An aspartate at the very end of the chain stands out at this site: it lies in a loop, while the other residues of the site sit in helices. The target is an oxidoreductase-like domain-containing protein from Betaproteobacteria, possibly a single domain of it, and the binder is an antibody Fv.

Target sequence: MDGATAQAMFAVLQQRAAALGITLRNPPPEPTTCCGRGCNGCVWEGFLSAAEYWRQEALLQLQD

Starting Fv: VH: QVQLVQSGAEVKKPGSSVKVSCKASGYNFVLSLLHWVRQAPGQGLEWMGVIEPIFDEPDYNQRFKGRVTITADESTSTAYMELSSLRSEDTAVYYCARANLKYLSLDYWGQGTLVTVSS VL: DIVMTQTPLSLSVTPGQPASISCRSSRSYLDLFGNIALHWYLQKPGQSPQLLIYKISNRSIGVPDRFSGSGSGTDFTLKISRVEAEDVGVYYCSQGAWRSDTFGQGTKLEIK

The two are predicted to dock like this:
């Protein structure tokens, strides 16, 4: 999953939640830069992991 | 009353394809995950793959790599599993099953679809 | 890849006697809540599989209390305290993940 795909996923699930009257927590903010310490532990890896966590949490709420 | 109703039995020749349908009712199909599991005669359960219908996003068991395609149609609440390049060892009952996202268990199963591959 | 191994693969039990089925996983998978998604299914003759036990030890709706599940880590056990004729079938353990599932080989339970 890349950043553009993550933003599209957030919007789809937020729209479905609104239609059902369900409040989701805010999705993780997209980083603007790399951490500057190389690619290991890059803020983008953290964002994409948090986005996947948010996705699963949202689907669980909406399935209920 | 969650219900998963599958298409009827099929007889196929080696080298052909089969497409099994699974129509869901009684729950929010689009916001759930649906799995496919098969069982050859006298054998155990074999997980084939899963679909996330809201994104039309499947994942597959690597053992079926390149032969299985799982799709979903939101408008009819129906999932499909297509298996290509059929072999006699693909003779099996094919099940769809709904995932309970809280527990990751398969809590409702379709009735099964027998696919017989014979020359 | 997770491998689920059941023992025994076949049981023949006198009615009223206990039965025990072991399930071992090659590794653990933890769900979103930090729990092992280890489940047991029963497939009665001629039927689709049905959920019996979820999350190691929780009985599914309508499952009699003679069925119990236990275990941790990679080792899990299903017990039937007093086997009845209706318990005949094949028992499968599984470990669920968000986008995958893995089954054991199955254990066929028969009445002597």
């Amino acid at each position: 999953m890349d950043g553009a795909t993550a933003q599209a996923m957030f919007a789809v699930l937020q729209q479905r939640a609104a239609a059902l009257g369900i409040t989701l927590r805010n999705p993780p903010p997209e980083p603007t830069t790399c951490c500057g310490r190389g690619c290991n532990g890059c803020v983008w890896e953290g964002f994409l992991s948090a986005a996947e966590y948010w996705r699963q949490e949202a689907l669980l709420q909406l399935q209920d | 009353q969650v219900q998963l109703v599958q298409s009827g039995a099929e007889v196929k020749k080696p080298g052909s394809s089969v497409k099994v349908s699974c129509k869901a009712s009684g729950y929010n199909f689009v916001l759930s995950l649906l799995h496919w599991v098969r069982q050859a005669p006298g054998q155990g359960l074999e997980w084939m793959g899963v679909i996330e219908p809201i994104f039309d996003e499947p994942d597959y068991n690597q053992r079926f790599k390149g032969r299985v395609t799982i799709t979903a149609d939101e408008s009819t609440s129906t999932a499909y599993m297509e298996l290509s390049s059929l072999r006699s060892e693909d003779t099996a009952v094919y099940y769809c099953a709904r995932a309970n996202l809280k527990y990751l268990s398969l809590d409702y199963w379709g009735q099964g679809t027998l696919v017989t591959v014979s020359s | 890849d997770i491998v689920m191994t059941q023992t025994p693969l076949s049981l023949s039990v006198t009615p009223g006697q206990p039965a025990s089925i072991s399930c071992r996983s090659s590794r653990s998978y933890l769900d979103l809540f930090g729990n092992i998604a280890l489940h047991w299914y029963l497939q009665k003759p001629g039927q689709s599989p049905q959920l019996l036990i979820y999350k190691i030890s929780n009985r599914s709706i309508g499952v009699p209390d003679r069925f119990s599940g236990s275990g941790s880590g990679t080792d899990f056990t299903l017990k039937i305290s007093r086997v009845e004729a209706e318990d005949v079938g094949v028992y499968y353990c599984s470990q669920g993940a968000w986008r995958s599932d893995t089954f054991g080989q199955g254990t066929k339970l028969e009445i002597k």

All structures and binding effects here are computed, and only experiments could confirm them. Binder residues carry H: or L: for the heavy or light chain, numbered sequentially rather than by an antibody scheme, and unprefixed residues belong to the target. Each trial mutates the parent, the best design so far. The starting Fv has no reliable placement on the target, so its contacts are unknown.

## Trial 1: H:Ile54

Q: H:Ile54→Ala trims a branched side chain in CDR-H2. Does the variant show higher predicted affinity than the parent?

A: No, lower, and the parent stays. The pose remains uncertain, so lost hydrophobic surface is only a guess at the cause.

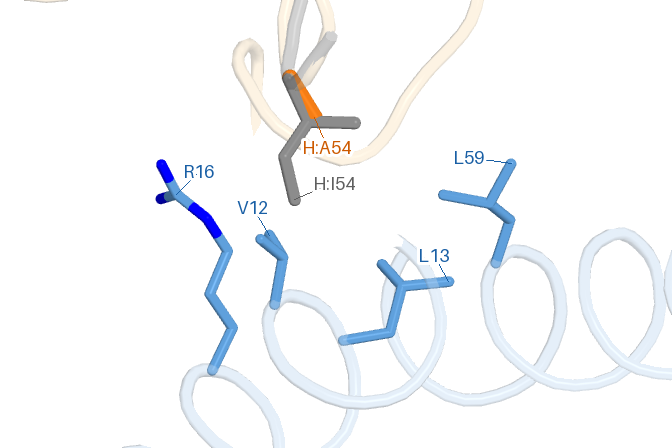
H:Ile54→Ala near Val12, Leu13, Arg16 and Leu59, with the old side chain gray, the new one orange and target residues blue. In every panel, a dashed line is a polar contact in that particular model; the description keeps to bonds found in a majority of the models.

## Trial 2: H:Leu31 and H:Ile54

Q: H:Leu31→Tyr in CDR-H1 and H:Ile54→His replace aliphatic side chains with polar rings. Would swapping the parent for this variant improve predicted binding?

A: No, it's a lateral move, and neither mutation is kept. Without a dependable pose, we can't tell whether both are neutral or they cancel.

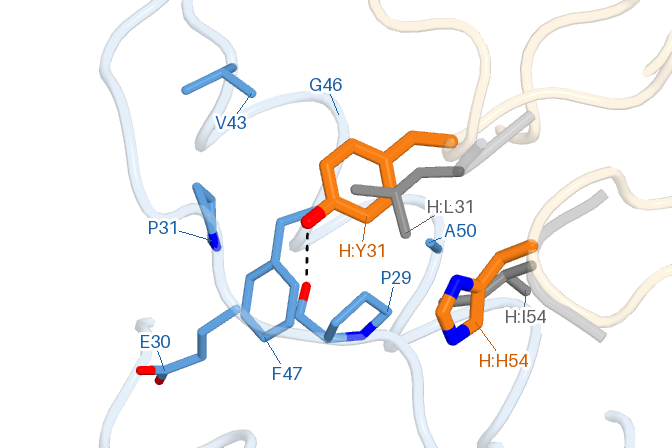
H:Leu31→Tyr and H:Ile54→His near Pro29, Glu30, Pro31 and Phe47, with the old binder laid onto the new pose.

## Trial 3: H:Phe55 and H:Leu101

Q: With H:Phe55→His in CDR-H2 and H:Leu101→Pro in CDR-H3, would the binder lose grip on the target?

A: Yes, its grip is predicted to loosen, so both are dropped. Histidine is more polar than phenylalanine and proline constrains the backbone, but no trustworthy structure points to either.

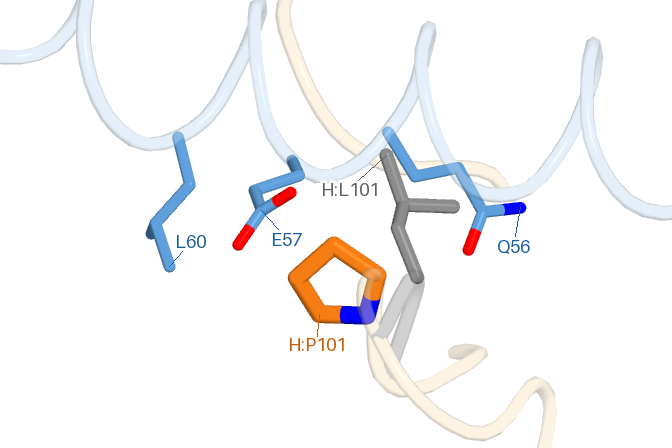
H:Leu101→Pro near Gln56, Glu57 and Leu60, with the old binder laid onto the new pose.

## Trial 4: H:Leu101

Q: H:Leu101→Arg puts a long, positive side chain in CDR-H3. Does the binder attach better in the model?

A: No, about as before, and the parent stands. Adding charge here does not settle the Fv onto the target.

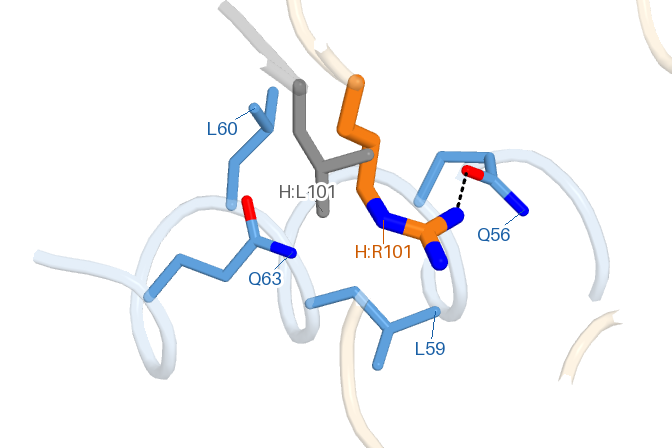
H:Leu101→Arg near Gln56, Leu59, Leu60 and Gln63.

## Trial 5: H:Ser32 and H:Phe55

Q: H:Ser32→Gly removes a CDR-H1 hydroxyl, and H:Phe55→Met trades a ring for a flexible chain. Where does the variant land relative to the parent?

A: Below it in predicted binding, so neither is kept. Added flexibility could be costly, though the placement is too uncertain to say.

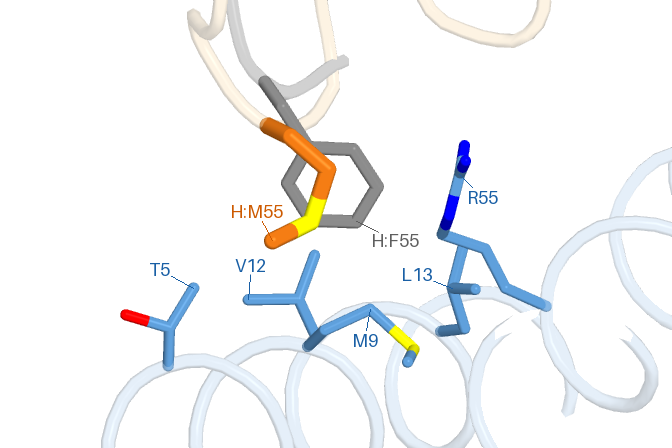
H:Phe55→Met near Met9, Val12, Leu13 and Arg55.

## Trial 6: H:Leu31

Q: Were the binder to carry H:Leu31→Trp, the largest side chain available, how would it fare against the parent?

A: Worse, by prediction, and it is set aside. The indole may be too bulky, but there are no credible contacts to check that against.

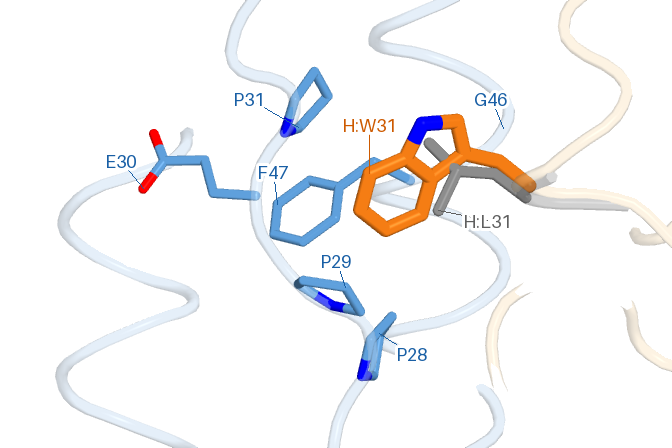
H:Leu31→Trp near Pro28, Pro29, Pro31 and Phe47, with the old binder laid onto the new pose.

## Trial 7: H:Glu52 and L:Trp98

Q: H:Glu52→Gln neutralizes a CDR-H2 charge, and L:Trp98→Asn puts a small amide in place of a CDR-L3 ring. Is predicted affinity enhanced?

A: No, diminished, and the parent stays. The pose is still unresolved, so the missing charge and the missing ring are both suspects.

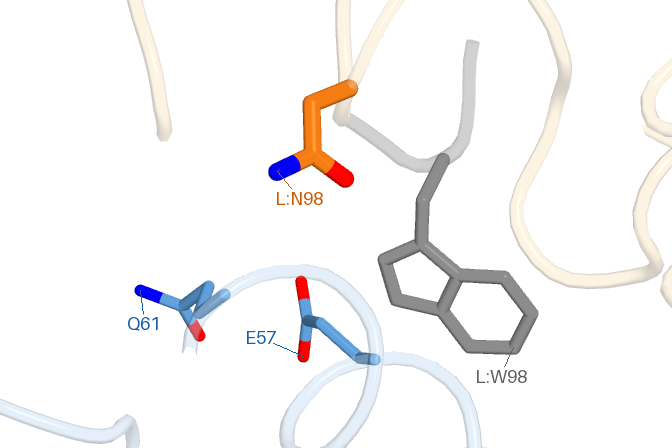
L:Trp98→Asn near Glu57 and Gln61, with the old binder laid onto the new pose.

## Trial 8: L:Phe33

Q: L:Phe33→Met makes a CDR-L1 side chain slimmer while keeping it nonpolar. Would adopting it improve our hit?

A: No, the prediction is essentially unchanged, and it isn't adopted. The methionine finds no lasting contact with the target.

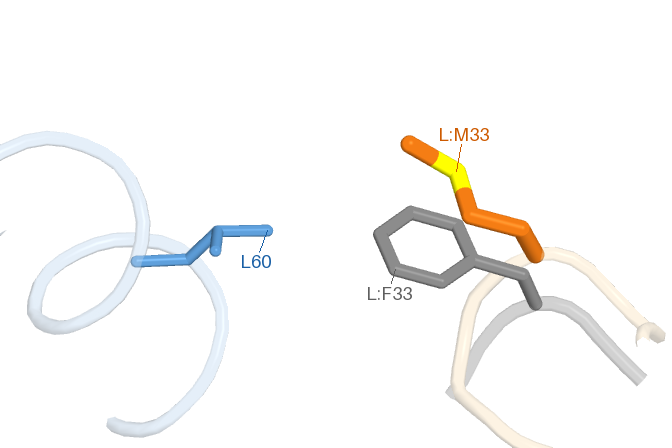
L:Phe33→Met near Leu60.

## Trial 9: H:Leu101 and H:Lys102

Q: H:Leu101→Met and H:Lys102→Arg are conservative changes to CDR-H3 neighbors whose contacts are unknown. Would the binder lose grip?

A: No, its modelled grip tightens, and this becomes the parent. A defined pose emerges, with H:Met101 against Gln63 and H:Arg102 forming a salt bridge to Asp64. An unbranched chain may fit the helix end more easily, and arginine offers the carboxylate a broad hydrogen-bonding group. The mutations arrive together, so neither gets sole credit.

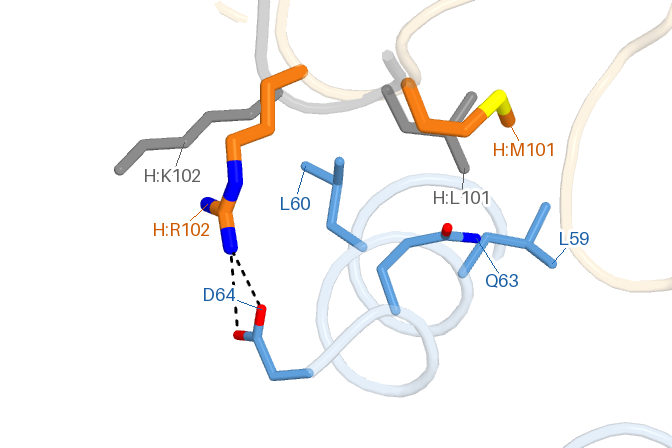
H:Leu101→Met and H:Lys102→Arg near Leu59, Leu60, Gln63 and Asp64.

## Trial 10: H:Leu31 and L:Leu32

Q: H:Leu31 rests on Leu62, and its backbone hydrogen-bonds to Gln63. In CDR-L1, L:Leu32 lies against Glu52, Tyr53 and Gln56. After H:Leu31→Lys and L:Leu32→Ile, does the binder attach better?

A: No, it is predicted to attach far less well, and both are discarded. The pose becomes unreliable again. A charge beside Leu62 may be unwelcome, or isoleucine's branch near the backbone may disturb the light-chain loop.

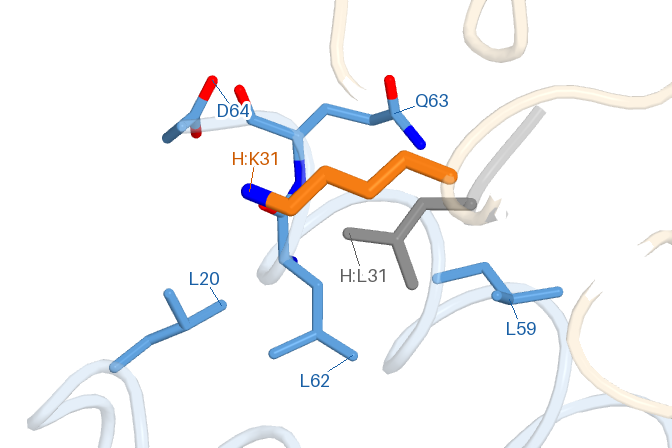
H:Leu31→Lys near Leu20, Leu59, Leu62 and Gln63, with the variant laid onto the earlier design's pose.

## Trial 11: H:Phe55 and L:Leu32

Q: H:Phe55 covers Met9, Val12, Leu13 and Arg55, while L:Leu32 meets Glu52, Tyr53 and Gln56. Where does H:Phe55→Lys with L:Leu32→Ile land?

A: Far below the parent in predicted binding, so it goes no further. Again there is no clear placement. Lysine seems a poor match for a greasy patch bordered by arginine, but this trial and the previous one share the isoleucine, which could account for both.

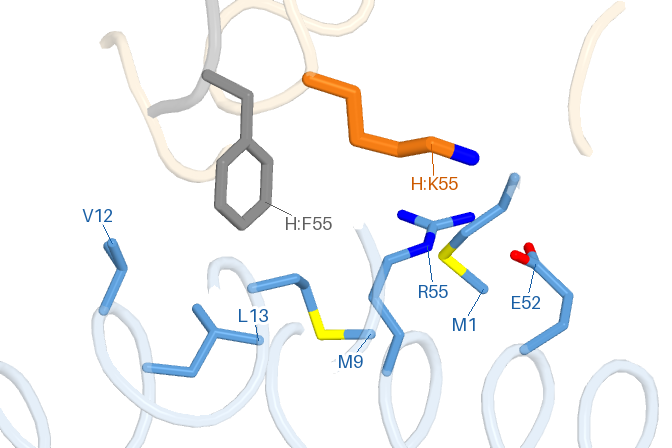
H:Phe55→Lys near Met9, Val12, Leu13 and Arg55.

## Trial 12: H:Glu57

Q: H:Glu57 in CDR-H2 forms a salt bridge with Arg55. How would the binder fare with H:Glu57→Gln?

A: On par with the parent, by prediction, so the glutamate stays. Glutamine still hydrogen-bonds to Arg55, suggesting that a polar partner is enough here, even without the charge.

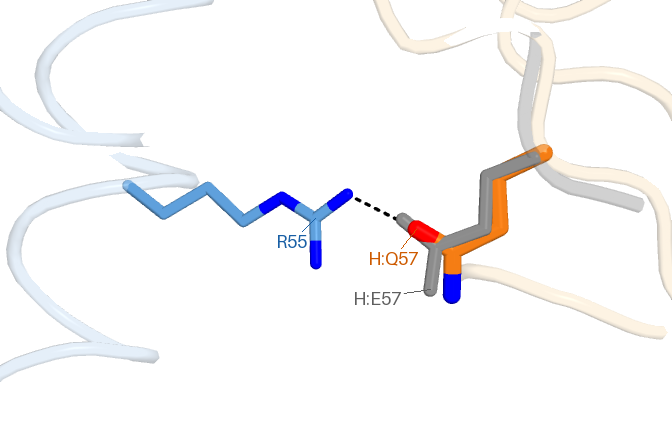
H:Glu57→Gln beside Arg55.

## Trial 13: H:Leu31

Q: H:Leu31 touches Leu62 and makes a backbone hydrogen bond to Gln63. Does H:Leu31→Phe enhance predicted affinity?

A: Yes, and it becomes the parent. The backbone bond is gone, but the ring reaches Arg16, Leu20 and Leu59 as well as Leu62. Elsewhere, H:Asn28 gains a hydrogen bond to the Leu62 backbone, H:Glu52 meets Leu59, and H:Ile54 meets Leu13.

Phenylalanine probably fills this leucine-lined patch more completely. Size alone isn't the explanation, since tryptophan did worse and tyrosine, paired with another mutation, brought no gain, although both were tried in the poorly placed starting Fv.

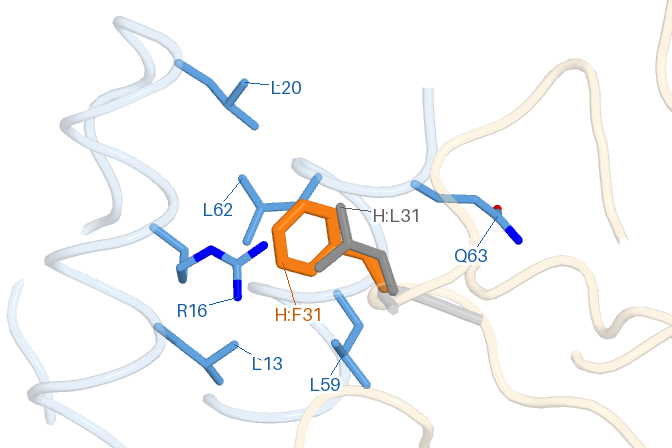
H:Leu31→Phe among Leu13, Arg16, Leu20, Leu59 and Leu62.

## Trial 14: L:Leu32 and L:Trp98

Q: L:Leu32 now touches Glu52 and Tyr53. L:Trp98 hydrogen-bonds to Glu52 and leans on Arg55 and Gln56. Would L:Leu32→Tyr with L:Trp98→Phe improve our hit?

A: Yes, it's a predicted improvement, and both carry forward. L:Tyr32 stays on Glu52, leaves Tyr53 and makes a hydrogen bond from its backbone to Gln56. L:Phe98 keeps Arg55 and Gln56 but lacks the indole NH needed for the Glu52 bond. H:Arg98 gains contact with Gln63, while H:Glu52 leaves Leu59.

The smaller ring may let the light chain sit more comfortably around Gln56, though the two effects can't be separated.

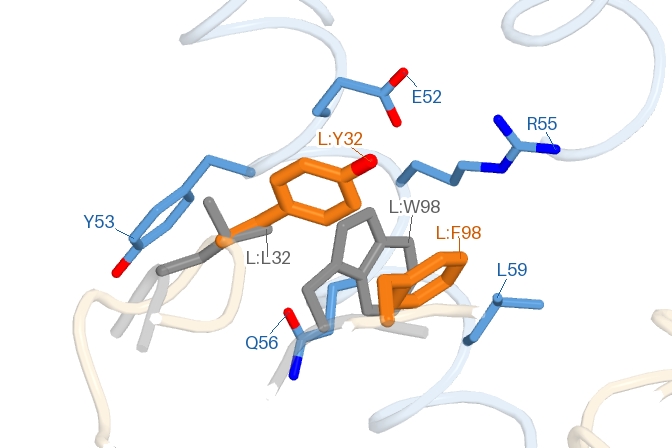
L:Trp98→Phe and L:Leu32→Tyr near Glu52, Tyr53, Arg55 and Gln56.

## Trial 15: H:Tyr27 and L:Phe33

Q: H:Tyr27 in CDR-H1 only grazes Gln63 and Asp64, whereas L:Phe33 nestles against Tyr53, Gln56, Glu57 and Leu60. With H:Tyr27→Val and L:Phe33→Tyr, would the binder lose grip?

A: Yes, the computed grip loosens, and the parent stays. Valine is just as peripheral, and L:Tyr33 merely brushes Tyr53 and Glu57. H:Ser32 and H:Arg98 both lose Gln63, despite new contacts from H:Phe55 to Arg55, L:Tyr32 to Tyr53 and L:Phe98 to Glu52.

The added hydroxyl may push the ring out of its seat, or removing H:Tyr27's ring may reshape CDR-H1.

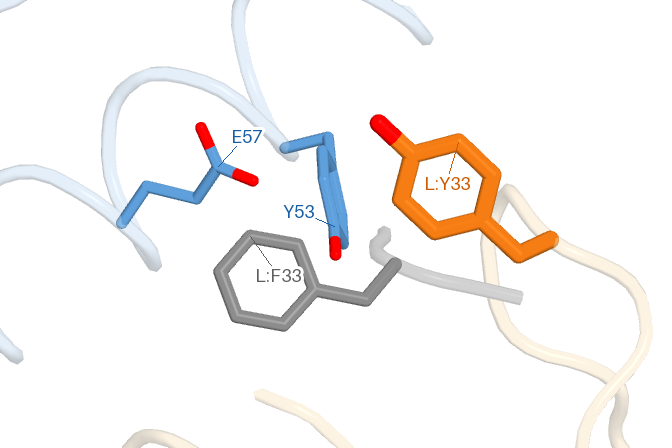
L:Phe33→Tyr near Tyr53 and Glu57, with the old binder laid onto the new pose.

## Trial 16: H:Met101 and L:Tyr32

Q: H:Met101 lies across Leu59, Leu60 and Gln63, with backbone hydrogen bonds to Gln56 and Gln63. L:Tyr32 touches Glu52, and its backbone also bonds to Gln56. After H:Met101→Leu and L:Tyr32→Phe, does the binder attach better?

A: No, far less well in the model, and neither is kept. Leucine retains the packing and the Gln63 bond, and phenylalanine touches Glu52, Tyr53 and Gln56, yet both positions lose their backbone bond to Gln56. H:Phe31 also leaves Leu13, and H:Ile54 leaves Arg16, while L:Phe98 picks up Leu59.

Because those Gln56 bonds come from the backbone, the side chains probably act indirectly, by positioning their loops.

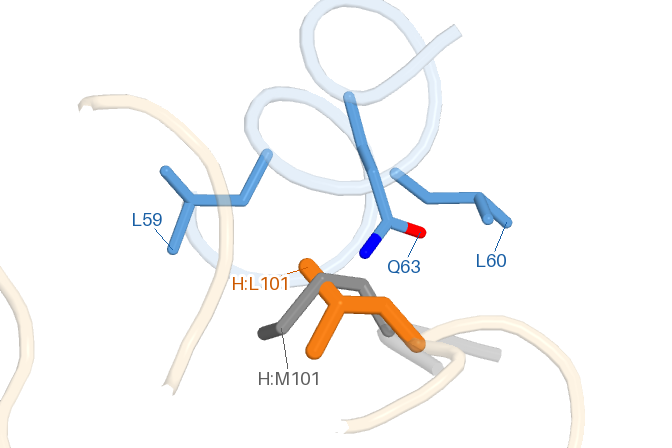
H:Met101→Leu near Leu59, Leu60 and Gln63.

## Trial 17: H:Arg102 and H:Leu104

Q: In this parent, H:Arg102 rests on Leu60 rather than pairing with Asp64, and H:Leu104 skims Gln56. Where does H:Arg102→Ser with H:Leu104→Thr land?

A: Far below the parent in predicted binding, so both are dropped. Serine still touches Leu60, while threonine has no stable contact. H:Met101 loses its backbone bond to Gln56, H:Phe31 leaves Leu13, and H:Ile54 leaves Arg16, although H:Asn28 gains a bond to the Gln63 backbone.

The direct changes look too small to explain the drop. These losses echo the previous trial, hinting that the larger side chains help hold CDR-H3 in shape.

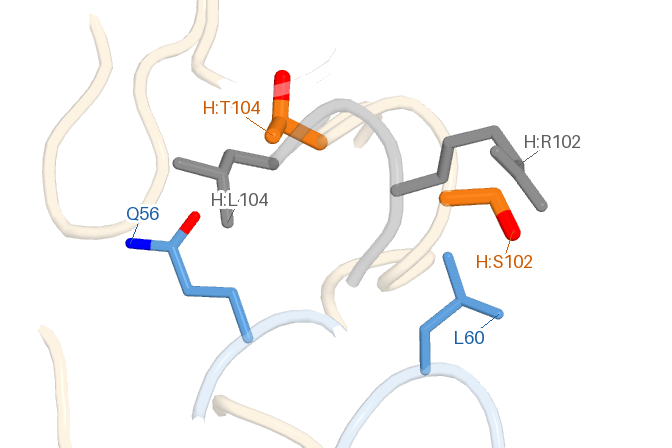
H:Arg102→Ser and H:Leu104→Thr near Gln56 and Leu60.

## What the predictions favor

The best design comes from trial 14 and carries H:Leu31→Phe, H:Leu101→Met, H:Lys102→Arg, L:Leu32→Tyr and L:Trp98→Phe. It is predicted to bind far better than the start, with moderate confidence in its interface.

Final Fv: VH: QVQLVQSGAEVKKPGSSVKVSCKASGYNFVFSLLHWVRQAPGQGLEWMGVIEPIFDEPDYNQRFKGRVTITADESTSTAYMELSSLRSEDTAVYYCARANMRYLSLDYWGQGTLVTVSS VL: DIVMTQTPLSLSVTPGQPASISCRSSRSYLDYFGNIALHWYLQKPGQSPQLLIYKISNRSIGVPDRFSGSGSGTDFTLKISRVEAEDVGVYYCSQGAFRSDTFGQGTKLEIK

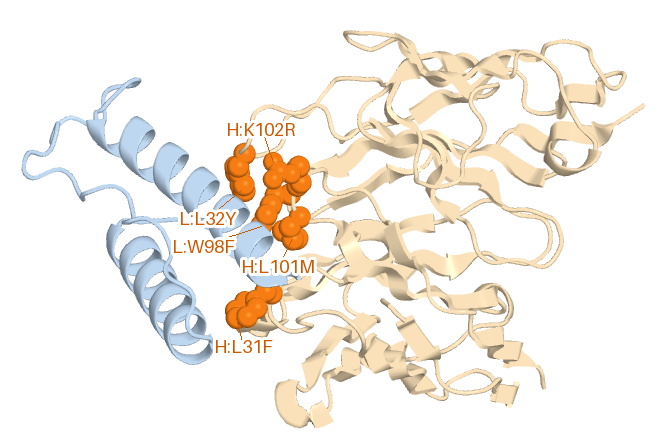
The final complex, with the target pale blue, the binder pale orange and side chains that differ from the start as orange spheres.

The predictions favor nonpolar cover for the target's hydrophobic face. Phenylalanine at H:31, the only gain traced to a single mutation, spans Leu13, Arg16, Leu20, Leu59 and Leu62. H:Ile54 and H:Phe55 extend that cover over Val12 and Met9. On the light chain, L:Phe33 sits against Tyr53 and Leu60, and L:Phe98 against Arg55 and Gln56.

The glutamines call for well-placed hydrogen bonds. Gln56 engages the backbones of H:Met101 and L:Tyr32, and Gln63 engages H:Asn28, H:Ser32 and the backbones of H:Ala99 and H:Met101. Complementary charges complete the interface: H:Glu52 and H:Glu57 pair with Arg55, framework H:Glu74 with Arg16, and H:Arg98 with Asp64. Glutamine serves about as well at H:57, and the like-charge approach of L:Arg99 to Arg55 remains untested.

Alanine at H:54 and tryptophan at H:31 each lowered predicted binding in the starting Fv. With less certainty, since they come from paired mutations, the predictions also advise against lysine on the hydrophobic face, isoleucine at L:32, tyrosine at L:33, small polar residues at H:102 and H:104, and changes that cost the backbone bonds to Gln56.